The target is the epsilon chain of ATP synthase from Rhodospirillales, a small subunit of the enzyme's rotating central stalk; the sequence used here may be one domain of it.

Target sequence: MLWPRASVWPKRRPERHGRAERSDHGMAAETILLEIVTPVRLMRSESVHLAVLPGESGNLGVLPRHAPLLSSLRPGTIDIHDERMKVVDQIFVEQGFVDVIPERCTVLAEVAIPMKDISRDYAEERLKRATDALMVAETFGARQGAERELRAAEAMTAAVDEYQKRQQG

The site lies on two helices joined by a short loop. The first helix contributes L127, T131, L134, M135 and V136, and the loop contributes A137, E138 and T139. The second helix runs from F140 through R143, Q144, E147, L150, R151 and E154 to T157 and A158. It is a mixed surface: a greasy patch around L134, M135 and L150, bordered by charges of both signs.

The binder is a nanobody, a single antibody domain of 119 residues, numbered straight along the chain rather than by an antibody scheme.

Starting sequence: EVQLLESGGGLVQPGGSLRLSCAASGRTSSIVAMAWFRQAPGKERELVSEIKSDGSTRYADSVKGRFTISRDNSKNTLYLQMNSLKPEDTAVYYCNAITRRKRGLRDYWGQGTLVTVSS

In silico complex, binder last:
Amino acid sequence: MLWPRASVWPKRRPERHGRAERSDHGMAAETILLEIVTPVRLMRSESVHLAVLPGESGNLGVLPRHAPLLSSLRPGTIDIHDERMKVVDQIFVEQGFVDVIPERCTVLAEVAIPMKDISRDYAEERLKRATDALMVAETFGARQGAERELRAAEAMTAAVDEYQKRQQG
Amino acid sequence: EVQLLESGGGLVQPGGSLRLSCAASGRTSSIVAMAWFRQAPGKERELVSEIKSDGSTRYADSVKGRFTISRDNSKNTLYLQMNSLKPEDTAVYYCNAITRRKRGLRDYWGQGTLVTVSS
Repeated sequence: MLWPRASVWPKRRPERHGRAERSDHGMAAETILLEIVTPVRLMRSESVHLAVLPGESGNLGVLPRHAPLLSSLRPGTIDIHDERMKVVDQIFVEQGFVDVIPERCTVLAEVAIPMKDISRDYAEERLKRATDALMVAETFGARQGAERELRAAEAMTAAVDEYQKRQQG
Repeated sequence: EVQLLESGGGLVQPGGSLRLSCAASGRTSSIVAMAWFRQAPGKERELVSEIKSDGSTRYADSVKGRFTISRDNSKNTLYLQMNSLKPEDTAVYYCNAITRRKRGLRDYWGQGTLVTVSS
């Protein structure tokens, strides 16, 4: 699978000194509007320098003026980076899609929870419940439901591990 | 990853017998349970029998006493011995394996093998 931006991570922009012209006129080129929407509310609406999304086929880095893109999301975190490319916020999502245009990145998700609001106990209990459900399931539908919940719980537990390490370092 | 390949399906008369096999390959040491499911036309795929790594087994009520699940650990192969077959046993039979992951479980499925019981 070939995305057009294997090298989309920011490089130093050309200086205006070679002036001049045209590429400089955008002025707002350093941020893109990130919207995260759930069925119950608009969870986030902010301009960001970079968002890294958990695309089903791999992580998606979204920078200003990104080409149009529609993708499903796997359970995982949306990582928001500052202008120095440091992760400054993480939001856990599941059962979602992303619609990117050059001016805006819109995430539609059933679940969107800031990582600061997810406890390790919650994530581990969710994993235990999903594991138990898989072992007792007697129909294909129950097996598939338990498998989906296991994928989400494993992603959440991994996200908690990463978040807590980031808070310590 | 675990890959499962079923064999042994076919056409058989009521009262007959058939033995299904499922060869497991890949990271088979992580398997904690294996099972047979079946899907009859118009019905949801459902559990027929399961054997866990400790050797304990369970069976659907409709097959108890007629079907026997077993596993050959040296060949990583799951078997289902089906005796006293009835037309109601007609279905696609699927092999399933549950594996232990670092923090959870995953299940894997074979492609299925058709069993037809008809007079």

Every structure and every outcome below was computed, with a model's interface score standing in for binding; nothing was measured in a laboratory.

In the starting model, framework residues F37, E44, R45, L47 and W109 lay along the loop and the start of the second helix. From CDR2, R58 reached M135 and E138. CDR3 covered the rest, with I98 and L105 on the greasy patch. Each variant below was compared with the template, meaning the best design so far, and a swap was carried forward only if its variant became the new template. Try to guess each result before reading on.

The first variant carried two CDR3 swaps, N96W and R101D. In the template, the binder's N96 hydrogen-bonded to the target's R143, while R101 only grazed E154. The variant ranked worse, so the template stayed as it was. The model could not place either new side chain reliably. Tryptophan is much larger than asparagine and lacks its amide, which may have cost the R143 contact, but the two swaps cannot be separated.

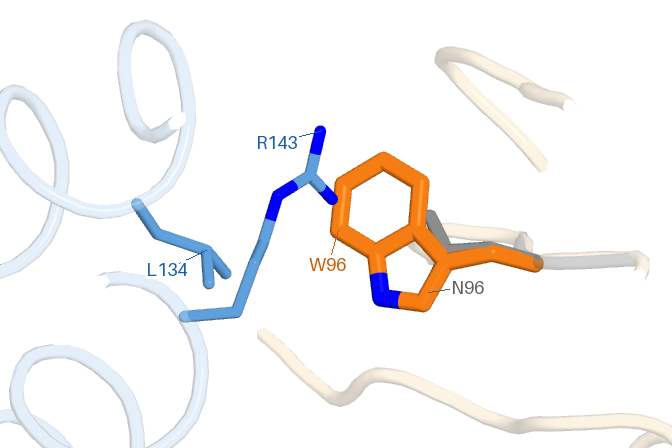
N96W on the binder, with the variant laid onto the earlier design's pose; the old side chain is gray, the new one orange, and target residues L134 and R143 are blue. In every panel, a dashed line is a polar contact in that particular model; only those that persist from model to model count as bonds in the text.

Next came R58N in CDR2. R58 held a salt bridge with the target's E138 and a hydrogen bond to the backbone of M135, although it also sat near the like-charged R143. The swap was predicted to weaken binding and was dropped. N58 had no dependable position in the model. Asparagine is shorter and uncharged, so it could not have kept the salt bridge, a likely part of the loss.

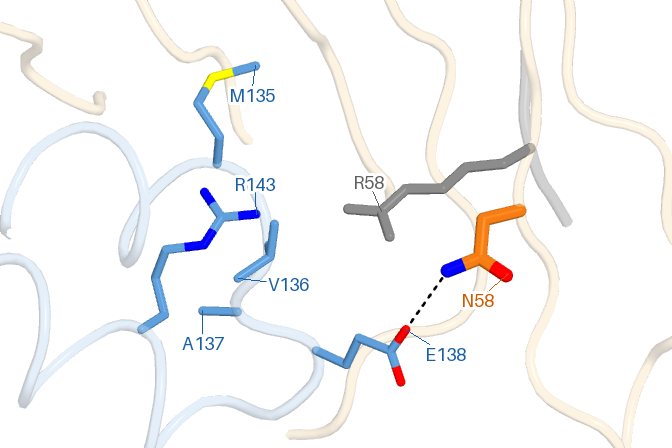
R58N on the binder, beside target residues M135, V136, A137, E138 and R143.

The third variant was G104Y, in the middle of CDR3. Glycine has no side chain, and G104 made only slight contact with L127, T131, L150 and E154. This variant was a better predicted binder and became the new template. Y104 lay against L127 and E154, while neighboring R103 lost its contact with T157. The likely gain was simply surface: a large aromatic ring where there had been none.

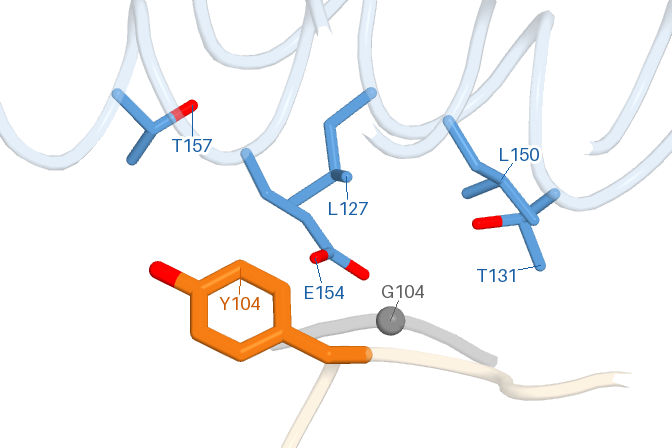
G104Y on the binder, beside target residues L127, T131, L150, E154 and T157.

L105I followed, one position along. L105 sat against T131, L134 and M135 on the first helix. The variant ranked worse, and leucine stayed. I105 kept T131 and picked up L150, but lost L134 and M135; nearby, Y104 let go of L127 while R103 regained T157. The two side chains are equally greasy, so the difference probably lay in shape, with isoleucine covering the patch less well.

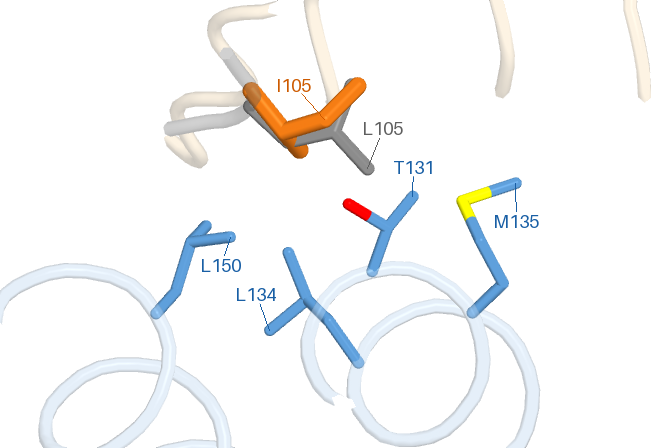
L105I on the binder, beside target residues T131, L134, M135 and L150.

D107Q came next, near the end of CDR3. In the template, D107 touched L134 and formed a salt bridge with R143, but it also sat close to E147, which shares its negative charge. The swap was expected to help, and Q107 was carried forward. It hydrogen-bonded to both Q144 and E147, and R106 gained contact with R151. Removing the repulsion from E147 may have outweighed the lost salt bridge, since glutamine is neutral yet still polar.

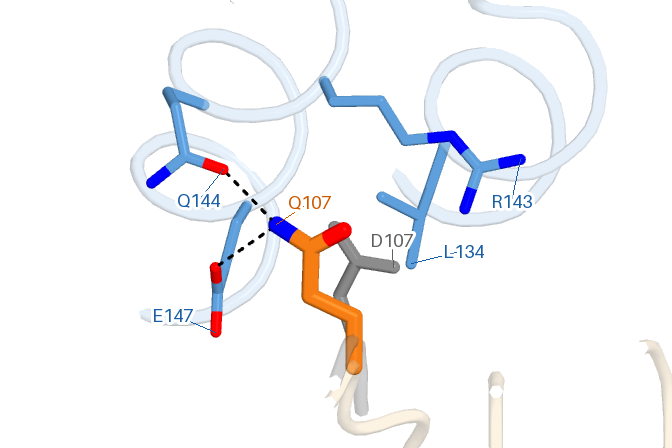
D107Q on the binder, beside target residues L134, R143, Q144 and E147.

The next variant paired R101G with Q107S. R101 had no lasting contact with the target, whereas Q107 had its hydrogen bonds to Q144 and E147. Together the swaps were predicted to weaken binding greatly, and neither was kept. S107 still bonded to E147 and touched L134, but Q144 was lost. W109 and R103 gained polar contacts, while E44, I98 and R103 each gave one up. Serine's shorter reach is a plausible cause, though R101G could have contributed.

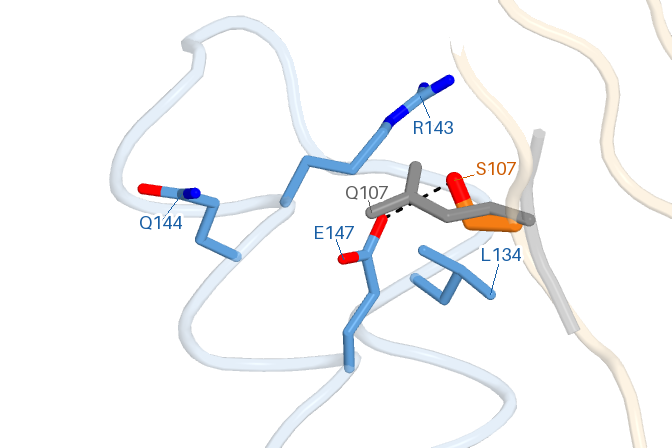
Q107S on the binder, beside target residues L134, R143, Q144 and E147.

Then R103I and L105Q were made together. R103 formed a salt bridge with the target's E124 and lay against L127. L105 covered T131, L134, M135 and L150, and its backbone hydrogen-bonded to E154. The pair ranked better and was carried forward. I103 now rested on L127 and T157. Q105 kept T131, L134 and L150, kept the backbone bond to E154, and added a side-chain hydrogen bond to the backbone of T131; K52 also gained contact with M135. A greasy residue facing L127 and a polar one able to bond at T131 both make sense, but nothing here shows which swap mattered more.

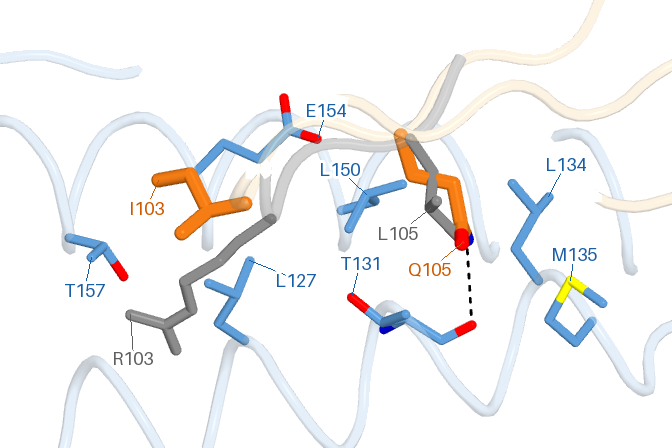
R103I and L105Q on the binder, beside target residues L127, T131, L134, M135, L150, E154 and T157.

E50F moved the focus back to CDR2, where E50 formed a salt bridge with the target's R143. This variant ranked far worse, and E50 stayed. F50 could not be positioned with confidence. Phenylalanine carries no charge, so it had no way to replace the salt bridge, which probably explains at least part of the drop.

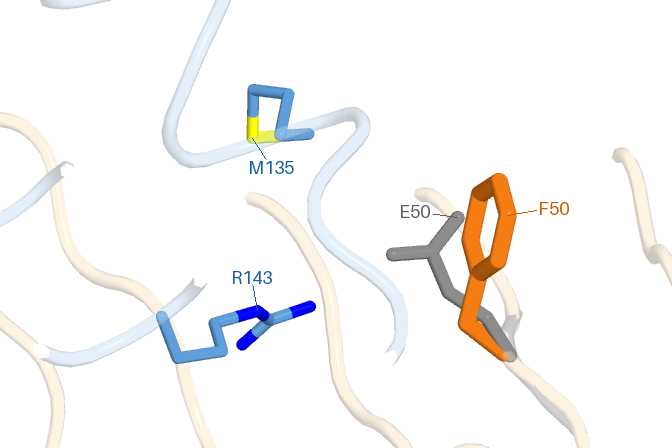
E50F on the binder, with the variant laid onto the earlier design's pose, beside target residues M135 and R143.

Y104I and R106K were combined next. Y104 lay against E154. R106 paired with E154 in a salt bridge and also lay along R151 despite their matching charges. The double variant was a poorer predicted binder, and the template was unchanged. I104 still touched E154, but K106 kept no stable contact. Lysine has arginine's charge, so charge alone evidently did not secure that spot in the model; the loss of the E154 pairing may have hurt, with Y104I a possible contributor.

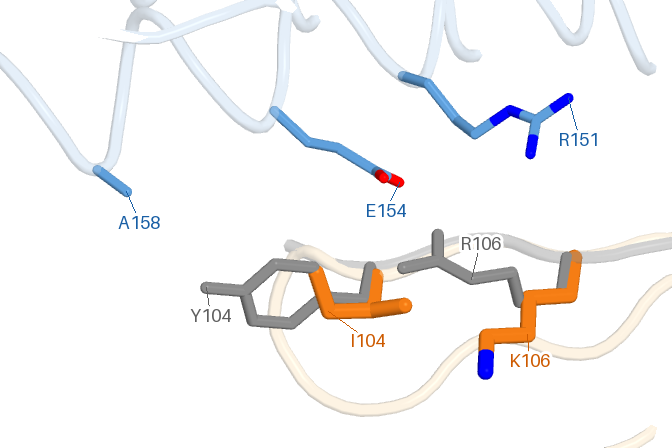
Y104I and R106K on the binder, beside target residues R151, E154 and A158.

Another pair followed, I103D and R106N. I103 rested on L127 and T157, and R106 had the E154 and R151 contacts just described. The variant was predicted to bind much more weakly, and both swaps were dropped. D103 still touched L127 but now sat near D161, another negative charge; N106 made no steady contact, and Q105 lost its bond to the backbone of T131. Putting a charge against a greasy neighbor and close to a like charge is a likely problem, though R106N shares the blame to an unknown degree.

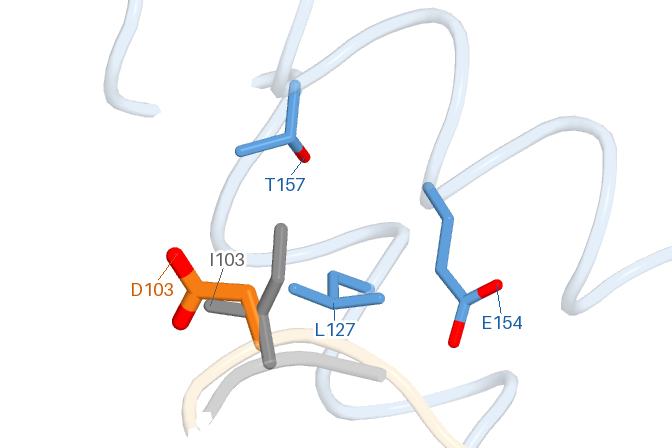
I103D on the binder, beside target residues L127, E154 and T157.

R58S returned to the CDR2 arginine, which still held E138 and the backbone of M135. The variant ranked far worse and was set aside. S58 had no trustworthy placement. Serine is polar, as asparagine is, but it is small and uncharged, so again nothing was left to pair with E138.

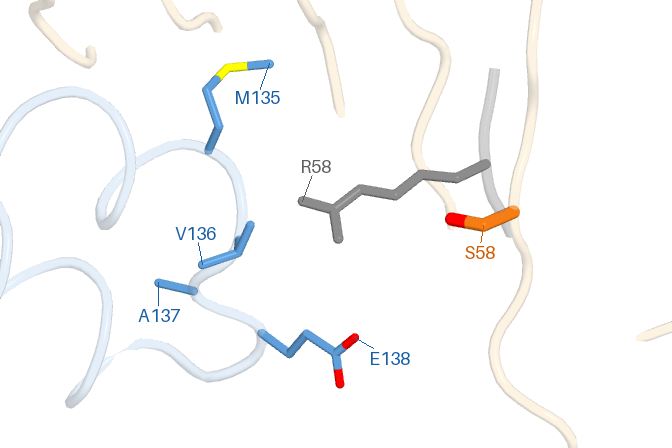
R58S on the binder, beside target residues M135, V136, A137 and E138.

Q107W tested the other extreme of size at that position. Q107 touched R143 and E147 and hydrogen-bonded to Q144 and E147. The swap was expected to hurt badly, and Q107 remained. The model gave no reliable position for W107. Tryptophan is bulky and mostly greasy, which probably suits this polar stretch of the second helix poorly.

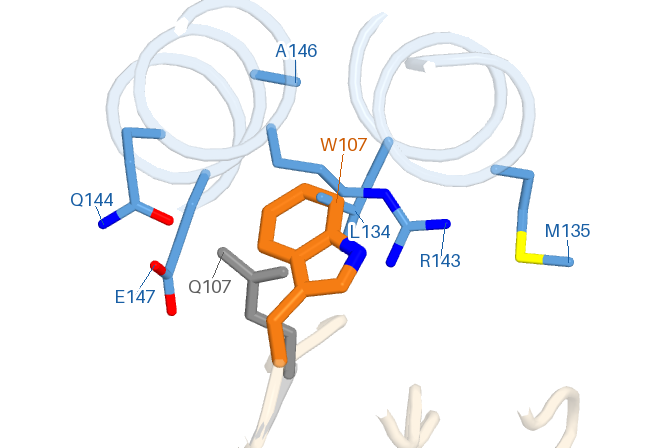
Q107W on the binder, with the variant laid onto the earlier design's pose, beside target residues L134, M135, R143, Q144, A146 and E147.

The next variant joined I98L to R100K, both conservative swaps. I98 lay against L134, M135 and R143, while R100 only skimmed T131 and M135. Even so, the variant ranked far worse, and neither swap was kept. L98 touched the same three residues as before, K100 held nothing steadily, and Q105 lost its bond to the backbone of T131. Those modest changes do not fully account for so large a drop.

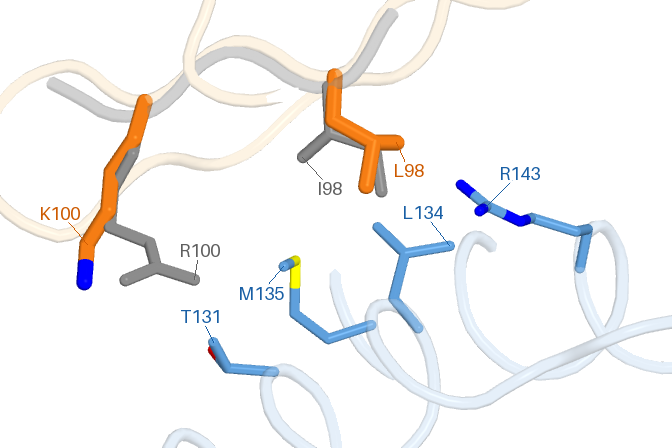
I98L and R100K on the binder, beside target residues T131, L134, M135 and R143.

R100I and Y104F were also made as a pair. R100 had its light contact with T131 and M135, and Y104 its contact with E154. The variant was a much poorer predicted binder, so the template held. F104 still lay against E154, and I100 made no lasting contact. Phenylalanine lacks tyrosine's hydroxyl and isoleucine lacks arginine's charge, but the modelled contacts do not show why the penalty was so large.

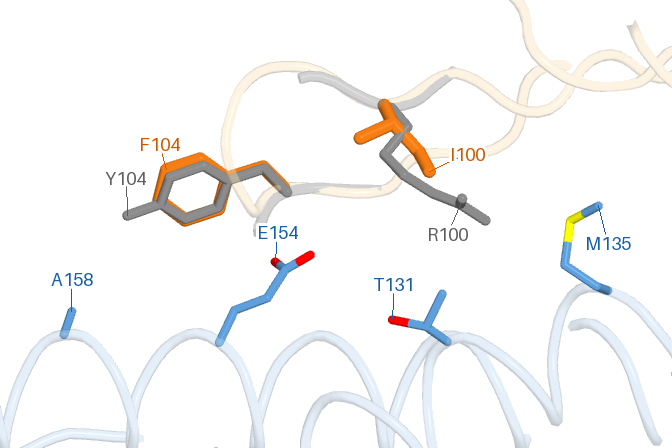
R100I and Y104F on the binder, beside target residues T131, M135, E154 and A158.

R58Y put an aromatic ring in place of the arginine that bridged to E138 and bonded to the backbone of M135. It was predicted to weaken binding greatly and was rejected. Y58 merely brushed E138. Tyrosine is large and can hydrogen-bond, so the missing positive charge is the likelier fault.

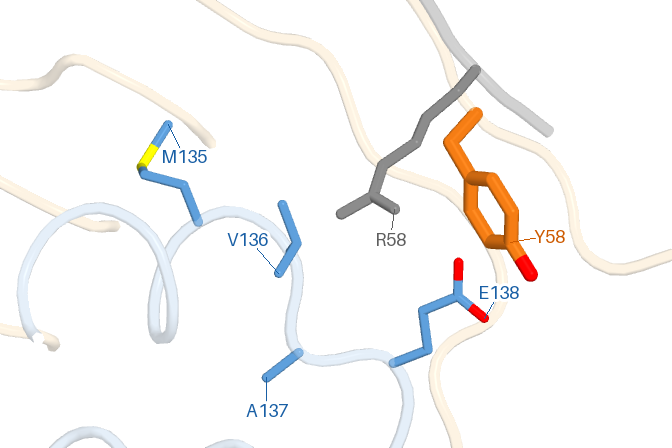
R58Y on the binder, beside target residues M135, V136, A137 and E138.

R58V replaced the same arginine, with the same contacts, by a small greasy residue. This variant also ranked far worse, and R58 stayed. V58 found no stable partner. Valine can offer neither charge nor a side-chain hydrogen bond beside E138.

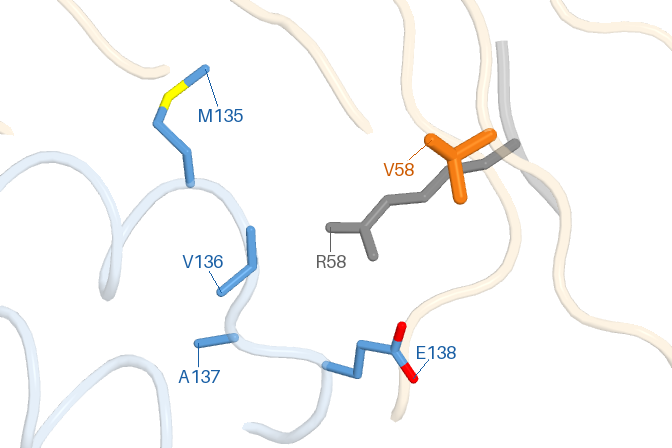
R58V on the binder, beside target residues M135, V136, A137 and E138.

The next variant coupled R58Y with N96Y, touching two polar contacts at once: R58 with E138 and M135, and N96 with R143. It was a far poorer predicted binder, and the template did not change. Neither tyrosine was placed with confidence. R58Y had already fared badly alone, so the added effect of N96Y cannot be judged.

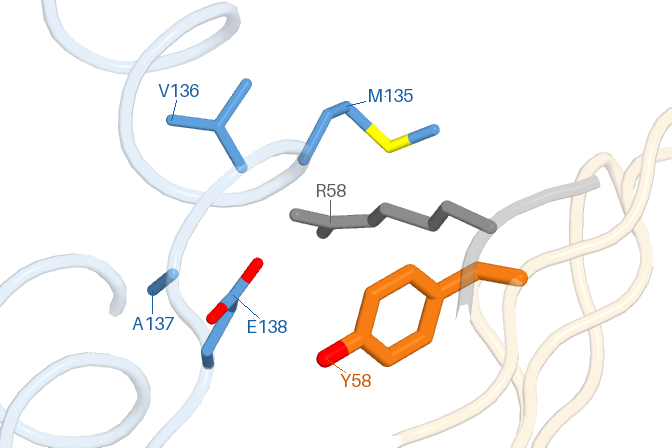
R58Y on the binder, in the variant that also carried N96Y, beside target residues M135, V136, A137 and E138.

The best design was therefore the template from the R103I and L105Q step. It differs from the start by four swaps, all in CDR3: R103I, G104Y, L105Q and D107Q. It ranked far better than the starting design, and its modelled interface is moderately confident.

Final sequence: EVQLLESGGGLVQPGGSLRLSCAASGRTSSIVAMAWFRQAPGKERELVSEIKSDGSTRYADSVKGRFTISRDNSKNTLYLQMNSLKPEDTAVYYCNAITRRKIYQRQYWGQGTLVTVSS

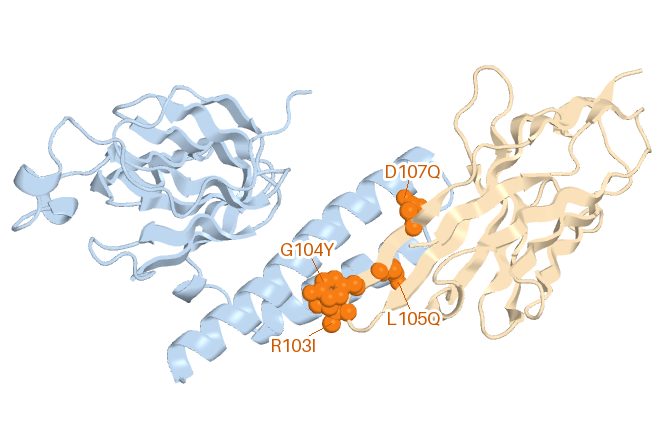
The whole final complex, with the target in pale blue, the binder in pale orange, and the side chains that differ from the start as orange spheres.

What do the predictions favor at this site? The clearest lesson is at position 58, where a long, positively charged side chain faces E138. Asparagine, serine, tyrosine and valine all ranked worse there, so polarity, size or greasiness alone did not substitute for arginine; lysine was not tried. Position 50 favors a negative charge to pair with R143, on the evidence of one swap to phenylalanine.

Position 107 favors a neutral, polar side chain of middling length that can bond to Q144 and E147. Aspartate ranked below glutamine, and tryptophan far below it; serine also did poorly, but alongside R101G.

Position 104 favors a large side chain over glycine. Tyrosine is the best seen, though isoleucine and phenylalanine were tested only in company. At 103 and 105, isoleucine near L127 and T157 and glutamine near T131 worked as a pair, so their separate worth is unknown. Aspartate at 103 looks unwise with D161 nearby, and isoleucine was a poorer choice than leucine at 105.

Arginine at 106, paired with E154, looks worth keeping, as do N96 by R143 and I98 on the greasy patch, but every swap at these three positions came with another. The same doubt covers R100 and R101, whose own contacts were slight. Overall, the predictions favor matching opposite charges at E138, R143 and E154, keeping negative charge away from E147 and D161, and being wary of bulky or greasy replacements where a polar contact already exists.